Fitting an antibody to a Myroides adenylyltransferase/cytidyltransferase family protein

This site on a Myroides adenylyltransferase/cytidyltransferase family protein posed two chemical problems side by side. The target's L53, Y57, V70, P71 and I73 formed a largely nonpolar surface, while a nearby helix presented the acids D77, E79 and D80. A binder had to cover the first without burying the second's charges unpaired.

Structure-based predictions supplied every contact and binding effect described here, and none was measured. The binder was an antibody Fv, with each chain numbered sequentially.

Target sequence: MKTGITFIAFDHLHAGYISMLEEAKSQCDYLIVGLQTNPNNKKDYKVLTPKSLVERYIQLNACKYVDEIVPYITDQDLEDIMCSFNIDVRIIGEEYKGKNFTAKSYCLKKGIEIYYNKR

Starting antibody: VH: EVQLQESGPSLVKPSQTLSLTCSVTGDSIDEAYRNWIRKFPGNKLEYMGYIFAFDYTLYNPSLKSRISITRDTSKNQYYLQLNSVTTEDTATYYCARSESLGRFDYWGQGTTLTVSS VL: DVLMTQTPLSLPVSLGDQASISCRSSQSLVNSKGDNLLEWYLQKPGQSPKLLIYKASNRFSGVPDRFSGSGSGTDFTLKISRVEAEDLGVYYCFQSRHRPVTFGAGTKLELK

Folding the sequences together gives this model.
């Protein structure tokens, strides 16, 4: 079983996000999605999120490509999640190709495949 | 004002289940990690685990077979159960709030629980 | 598990002394952003632990500036420039970089 993971912060699950999740699911047998629970409290990023966590969870849970949802708050939590699951592929947007991102070095050290989602 | 308060029995017999409650005021338990930490006689601290949004839990592997952390958001409370206790589980138990693993910014007063026959 | 070794375990002082407490981890506490995920807590007699320092050197809100943290990687130090009576108690280092998250055994700061 190939386990994939991707991390998102959104206020509405637009068709664009659903398309990205479909592509992410095509890279694995089981897709874990890290859901940022309170982006406004995240110190490293400025994110406006007027919708409740419950609404975002319901939208994401209704998506047929999502097998498991793991909540997180900070970049350290993201790294902890990467360590807590047996991950085979990390899915991240193609805009990060050639750039650094949270837990990239961990993926490289552990031999976790990095897949760059197309837009 | 965020406040946390532990409650439960002060004495439990060996082989029984320890059950404690953390009551939270001034904060919604949905919006932070809800942790349990204990201090043994001799002042050693041990992180036990947390519960978070959507009942997601994470436990110290040393306790994983015996520990359960649950919550009731309608009461703004979360709970610790520790099965099959021994005298080595005698400790002061704290509930604590954090926005990450670590950075425990609010703590309860602690409740001392003795495991003795 | 990451072992957190504190020295000394007991530190007798006179009020006004400078105090220094060491914490050594068995693994690096640096995350991918270069932050050291090391914290210091103080537990005064009859009280709950309180956060003093996070990310090795950042004072938590309301913590006096006589407390300073330093170090990186595996070696960390907490310094108190002038010990006051309210500073007495047990100091713990704590790491959140590796699971399970772990505390040091504590350093008791007490009067001579």
């Amino acid at each position: 079983m190939k386990t994939g993971i991707t991390f998102i912060a959104f206020d509405h699950l637009h068709a664009g996000y659903i398309s990205m999740l479909e592509e992410a699911k095509s890279q694995c047998d089981y897709l874990i999605v890290g859901l940022q629970t309170n982006p406004n409290n995240k110190k490293d990023y400025k994110v406006l999120t007027p919708k409740s966590l419950v609404e975002r969870y319901i939208q994401l849970n209704a998506c047929k490509y999502v097998d498991e949802i793991v909540p997180y708050i900070t970049d350290q939590d993201l790294e902890d999640i990467m360590c807590s699951f047996n991950i085979d592929v990390r899915i991240i947007g193609e805009e990060y190709k050639g750039k650094n991102f949270t837990a990239k070095s961990y993926c490289l050290k552990k031999g976790i495949e990095i897949y760059y989602n197309k837009r | 004002e965020v406040q946390l308060q532990e409650s439960g029995p002060s004495l439990v017999k060996p082989s029984q289940t320890l059950s404690l409650t953390c009551s939270v005021t001034g904060d919604s338990i949905d919006e932070a990690y809800r942790n349990w930490i204990r201090k043994f006689p001799g002042n050693k601290l041990e992180y036990m685990g947390y519960i978070f949004a959507f009942d997601y839990t994470l436990y110290n592997p040393s306790l994983k077979s015996r520990i359960s952390i649950t919550r009731d958001t309608s009461k703004n409370q979360y709970y610790l159960q520790l099965n099959s206790v021994t005298t080595e589980d005698t400790a002061t138990y704290y509930c604590a709030r954090s926005e990450s693993l670590g950075r425990f910014d609010y703590w309860g007063q602690g409740t001392t629980l003795t495991v003795s026959s | 598990d990451v072992l957190m070794t504190q020295t000394p375990l007991s530190l007798p002082v006179s009020l006004g002394d400078q105090a220094s407490i060491s914490c050594r981890s068995s693994q690096s506490l640096v995350n991918s952003k270069g932050d050291n995920l090391l914290e210091w807590y103080l537990q005064k007699p009859g009280q709950s632990p309180k956060l003093l320092i996070y990310k090795a050197s950042n004072r938590f809100s309301g913590v006096p500036d006589r407390f300073s943290g330093s170090g990186s990687g595996t070696d960390f130090t907490l310094k108190i420039s002038r010990v006051e009576a309210e500073d007495l108690g047990v100091y713990y280092c704590f790491q959140s970089r590796h699971r399970p998250v772990t505390f040091g055994a504590g350093t008791k700061l007490e009067l001579k």

Each round was compared with the reference, the best design up to that point, beginning with this antibody.

Round 1 combined heavy-chain F52->Q + heavy-chain S100->D + light-chain R97->M. F52 had rested against target T37, P71, Y72 and I73, S100 had grazed target T74 and D77, and R97 had formed a salt bridge with target E79. The set was predicted to diminish binding, and no reliable pose emerged. Losing a ring, placing an acid beside an acid and removing a charge pair were all plausible causes.

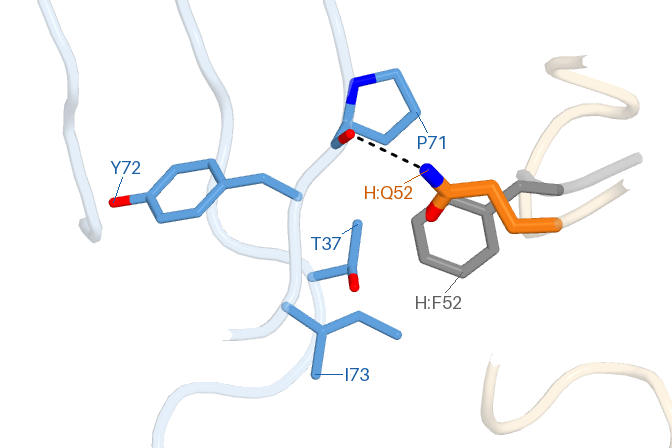
Heavy-chain F52->Q near target T37, P71, Y72 and I73, with the old side chain gray, the new one orange and target residues blue. These views use one predicted model apiece and draw its polar contacts as dashes; the text goes by what most predictions agree on, which may be fewer bonds.

Round 2 tried heavy-chain Y33->N + F54->Y + L101->A. Y33 had contacted target I73 and D77, hydrogen-bonding to the latter. F54 had lain against target L53, Y57 and P71, and L101 against target D80. Together the substitutions were predicted to diminish binding. The antibody's placement became uncertain, and no one change could be blamed.

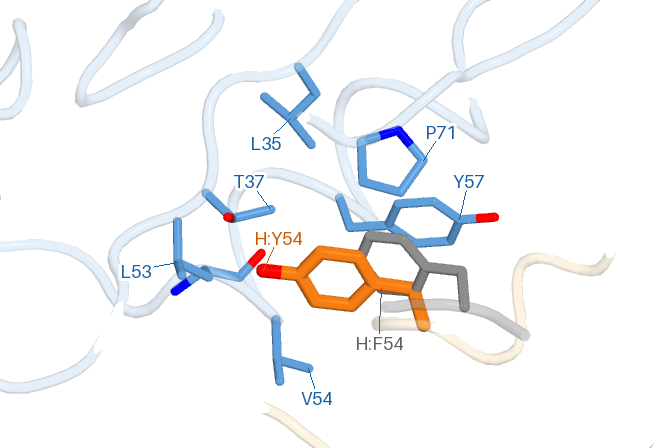
Heavy-chain F54->Y with target L53, V54, Y57 and P71.

In round 3 came heavy-chain D30->Y + F52->R + Y56->L. D30 had no stable contact, while F52 and Y56 shared target P71, with Y56 also covering target V70. Binding was predicted to diminish, again without a dependable pose. Removing two rings from the nonpolar patch may have been costly, though neither change was isolated.

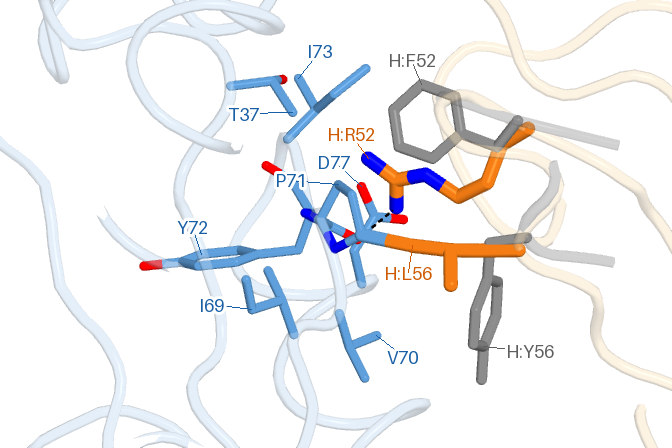
Heavy-chain F52->R + Y56->L around target V70, P71, Y72 and I73.

Round 4 made the single substitution heavy-chain Y33->S, at the tyrosine touching target I73 and D77. It was predicted to diminish binding and left the pose unresolved. Serine kept a hydroxyl, but probably lacked the reach to deliver it to D77 and the surface to cover I73.

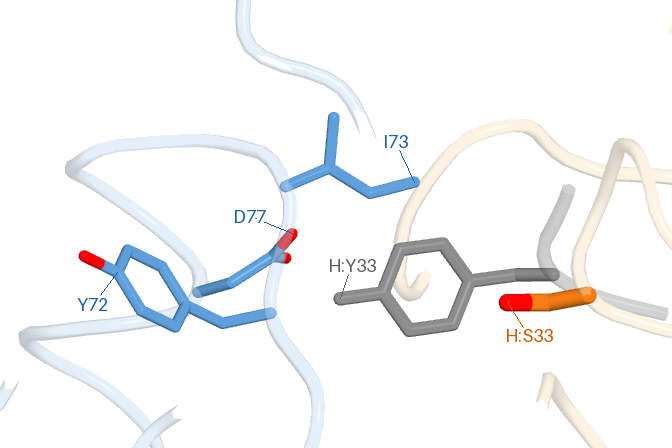
Heavy-chain Y33->S beside target Y72, I73 and D77.

Round 5 tested heavy-chain A53->K, where the alanine had touched target P71. This was predicted to boost binding greatly, and the variant became the reference. The lysine lay against target T37 and L53 without forming a salt bridge, suggesting that its long hydrocarbon stem supplied useful packing. Light-chain N31 also gained a hydrogen bond to target Q76, while light-chain R97 and R99 lost their salt bridges to target E79 and D80, respectively.

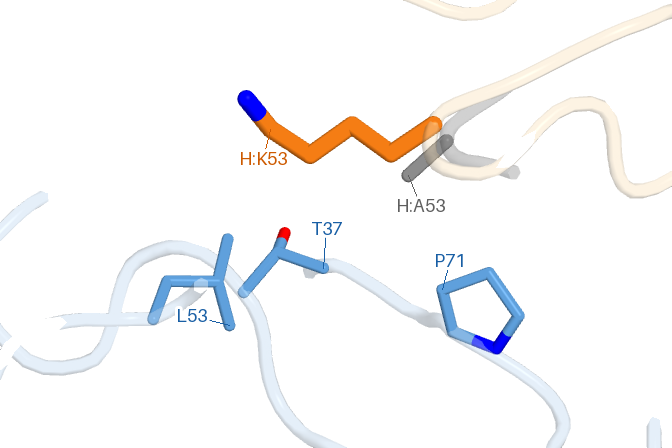
Heavy-chain A53->K with target T37, L53 and P71.

Round 6 turned to light-chain S32->N. The serine had hydrogen-bonded to target E79 through both backbone and side chain. The change was predicted to diminish binding. Asparagine only brushed target E79, A103 and S105, so the larger amide apparently could not reproduce serine's close pairing.

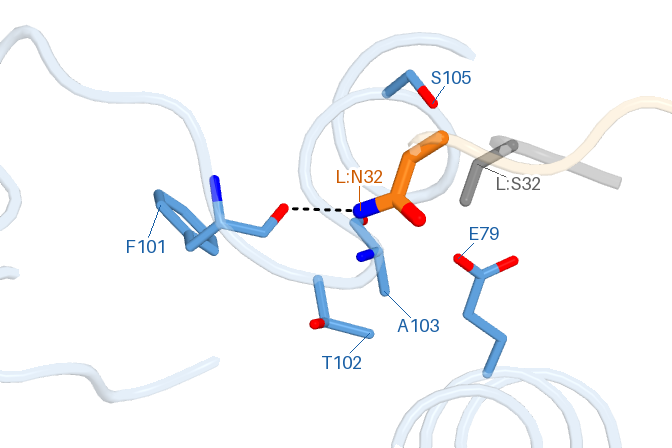
Light-chain S32->N near target E79, A103 and S105.

Round 7 brought heavy-chain Y56->F + L101->M + G102->S. Y56 had covered target V70 and P71, L101 by then only skimmed target D77 and D80, and G102 had no lasting contact. The trio was predicted to boost binding, and all three were carried forward. F56 kept the tyrosine's partners, and S102 made no consistent contact. M101 settled against both acids and formed a backbone hydrogen bond to D77. A better fit of the flexible methionine was one possible reason, but the gain belonged to the set.

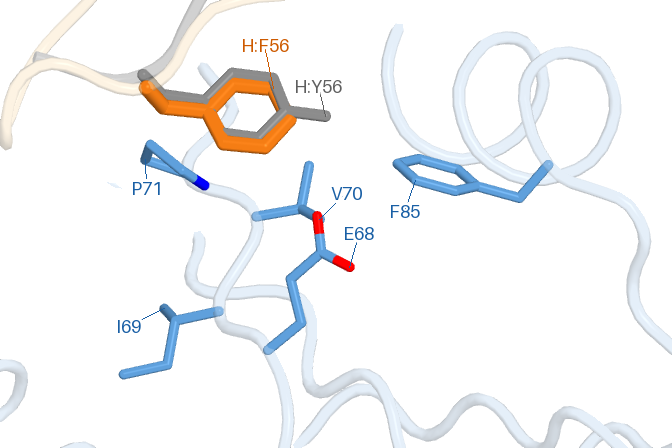
Heavy-chain Y56->F with target V70, P71 and F85.

Round 8 examined heavy-chain F56->Q, at the ring covering target V70 and P71. The substitution was predicted to diminish binding. Glutamine still reached both residues, but other contacts vanished: heavy-chain Y33's hydrogen bond to the target I73 backbone, heavy-chain F52's packing against target T37, and light-chain S32's backbone bond to target E79. A rigid ring here may have steadied the wider interface.

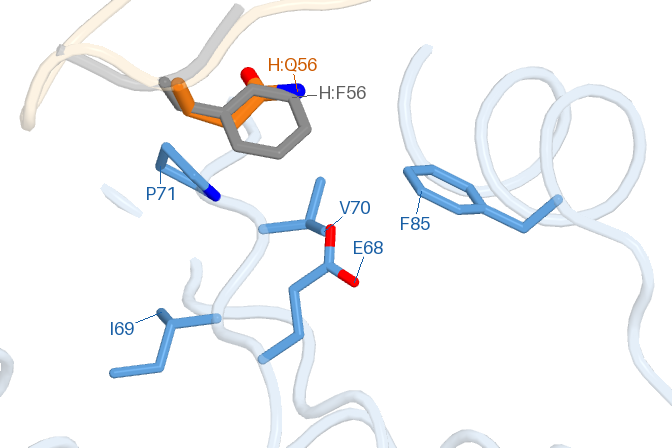
Heavy-chain F56->Q with target V70, P71 and F85.

Round 9 joined heavy-chain M101->R + light-chain L37->R + light-chain S96->N. M101 had engaged target D77 and D80, L37 had leaned on target Q76, and S96 had scarcely reached target D80. Their combined effect was predicted to diminish binding. Yet R101 formed a salt bridge with D80 and a hydrogen bond to target S84, R37 hydrogen-bonded to Q76, and other light-chain residues gained polar contacts. N96 stayed peripheral. Position 101 lost its hold on D77, and heavy-chain Y33 lost its bond to the target I73 backbone. The new pairs may not have repaid those losses and the cost of stripping water from two arginines.

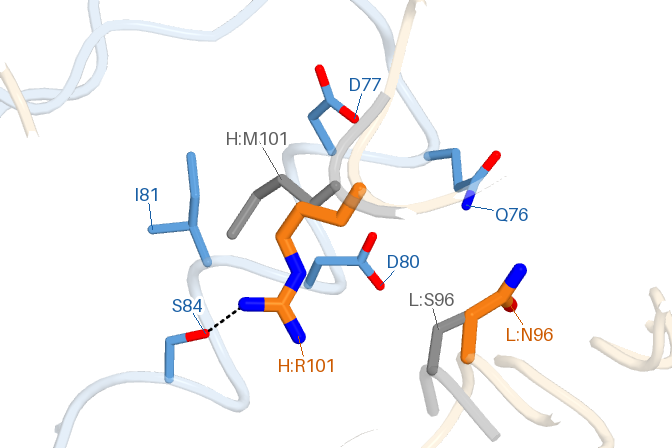
Heavy-chain M101->R + light-chain S96->N near target Q76, D77, D80 and S84.

Round 10 tried light-chain L37->I, another substitution at the leucine against target Q76. Predicted binding was essentially unchanged, and the reference stayed. Isoleucine touched Q76 too, suggesting that either shape would serve. Light-chain S32 gained a hydrogen bond to the target A103 backbone and light-chain K33 a salt bridge with target D75, to no evident benefit.

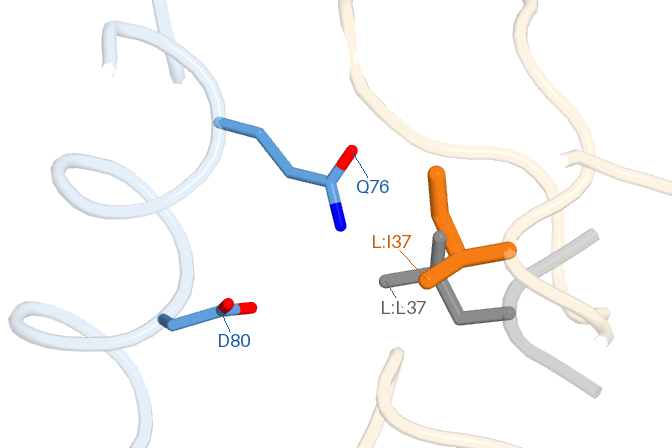
Light-chain L37->I beside target Q76 and D80.

Round 11 took heavy-chain F54->Y on its own. The phenylalanine had nestled among target L53, V54, Y57 and P71. One added hydroxyl was predicted to diminish binding sharply, leaving no trustworthy pose. The pocket probably lacked room or a partner for it, which could also have contributed in round 2.

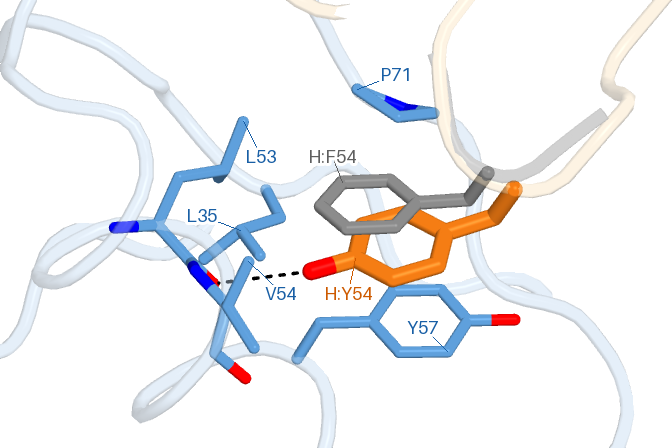
Heavy-chain F54->Y among target L53, V54, Y57 and P71.

Round 12 combined heavy-chain Y33->L + S100->Y + M101->T. Y33 had packed and hydrogen-bonded against target I73 and D77, S100 had lightly touched D77, and M101 had spanned target D77 and D80. Binding was predicted to diminish greatly, and the complex could not be placed with confidence. Leucine could not supply tyrosine's hydrogen bonds, but crowding at 100 or the shorter side chain at 101 might have mattered as much.

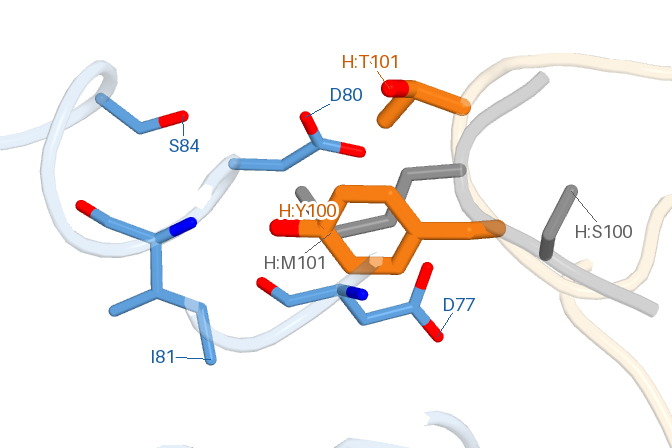
Heavy-chain S100->Y + M101->T, overlaid on the reference pose, near target D77, D80, I81 and S84.

Round 13 tested heavy-chain L58->R, where leucine had only just reached target S84 and F85. It was predicted to boost binding and entered the reference. Arginine formed a salt bridge with target D80, hydrogen-bonded to S84 and lay against F85. Heavy-chain S100 also gained hydrogen bonds to target T74 and D77, and heavy-chain M101 reached target I81. Unlike the arginine at 101 in round 9, this one replaced a marginal contact, which may explain why it helped.

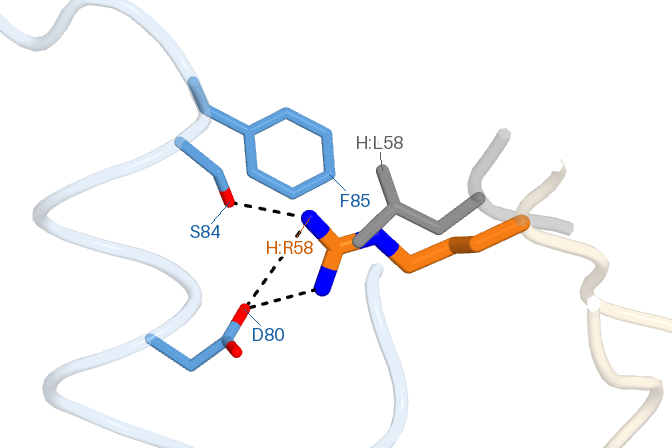
Heavy-chain L58->R with target D80, S84 and F85.

Round 14 made heavy-chain A32->L, at an alanine with no persistent target contact. The substitution was predicted to diminish binding severely. Leucine merely grazed target I73, and light-chain K33 gained contact with target D75. Meanwhile, heavy-chain R58 lost its salt bridge to target D80, heavy-chain S100 its bond to target T74, and heavy-chain M101 its contact with target I81. The extra bulk may have shifted the binding loops.

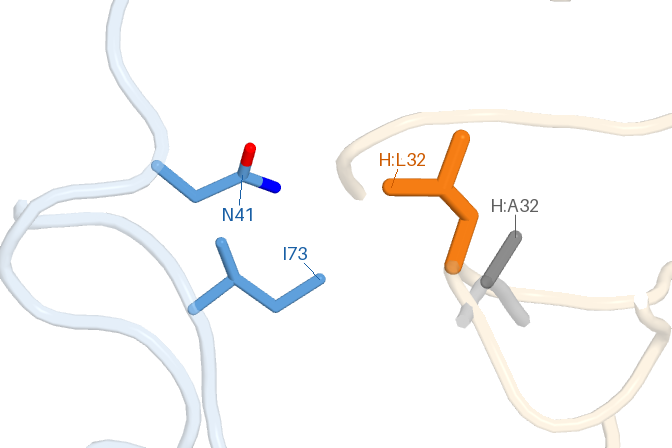
Heavy-chain A32->L near target N41 and I73.

The best design was therefore the round 13 antibody, carrying heavy-chain A53->K + Y56->F + L58->R + L101->M + G102->S. It was predicted to bind far better than the start, with a confidently modelled interface.

Final antibody: VH: EVQLQESGPSLVKPSQTLSLTCSVTGDSIDEAYRNWIRKFPGNKLEYMGYIFKFDFTRYNPSLKSRISITRDTSKNQYYLQLNSVTTEDTATYYCARSESMSRFDYWGQGTTLTVSS VL: DVLMTQTPLSLPVSLGDQASISCRSSQSLVNSKGDNLLEWYLQKPGQSPKLLIYKASNRFSGVPDRFSGSGSGTDFTLKISRVEAEDLGVYYCFQSRHRPVTFGAGTKLELK

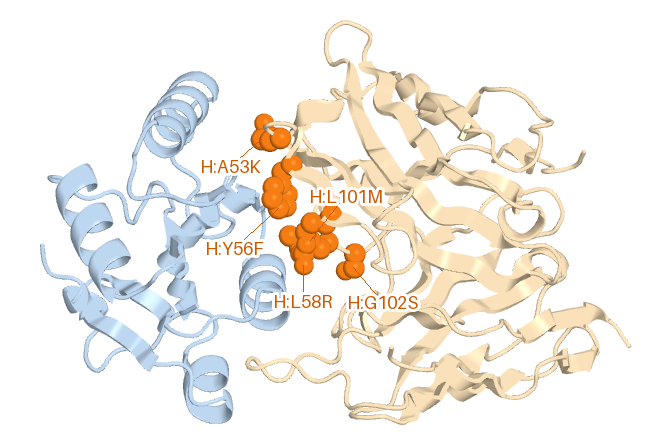
The whole final complex, with the target pale blue, the antibody pale orange and the changed side chains as orange spheres.

On the target's nonpolar patch around L53, V70 and P71, the predictions favored rings at heavy-chain 52, 54 and 56, with a long lysine at 53. The evidence for phenylalanine at 54 was direct, while position 52 was only changed in combinations. Heavy-chain Y33 linked that patch to target D77. Along the acidic helix, the preferred arrangement had heavy-chain R58 at target D80, a small hydroxyl at light-chain 32 for target E79, and heavy-chain M101, also never tested alone, across target D77, D80 and I81. Light-chain 37 accepted leucine or isoleucine.

The predictions argued against a hydroxyl at heavy-chain 54, an amide at heavy-chain 56 or light-chain 32, shrinking heavy-chain Y33 and enlarging heavy-chain A32. They favored added positive charge where it brought new contacts while leaving the central packing and hydrogen bonds intact.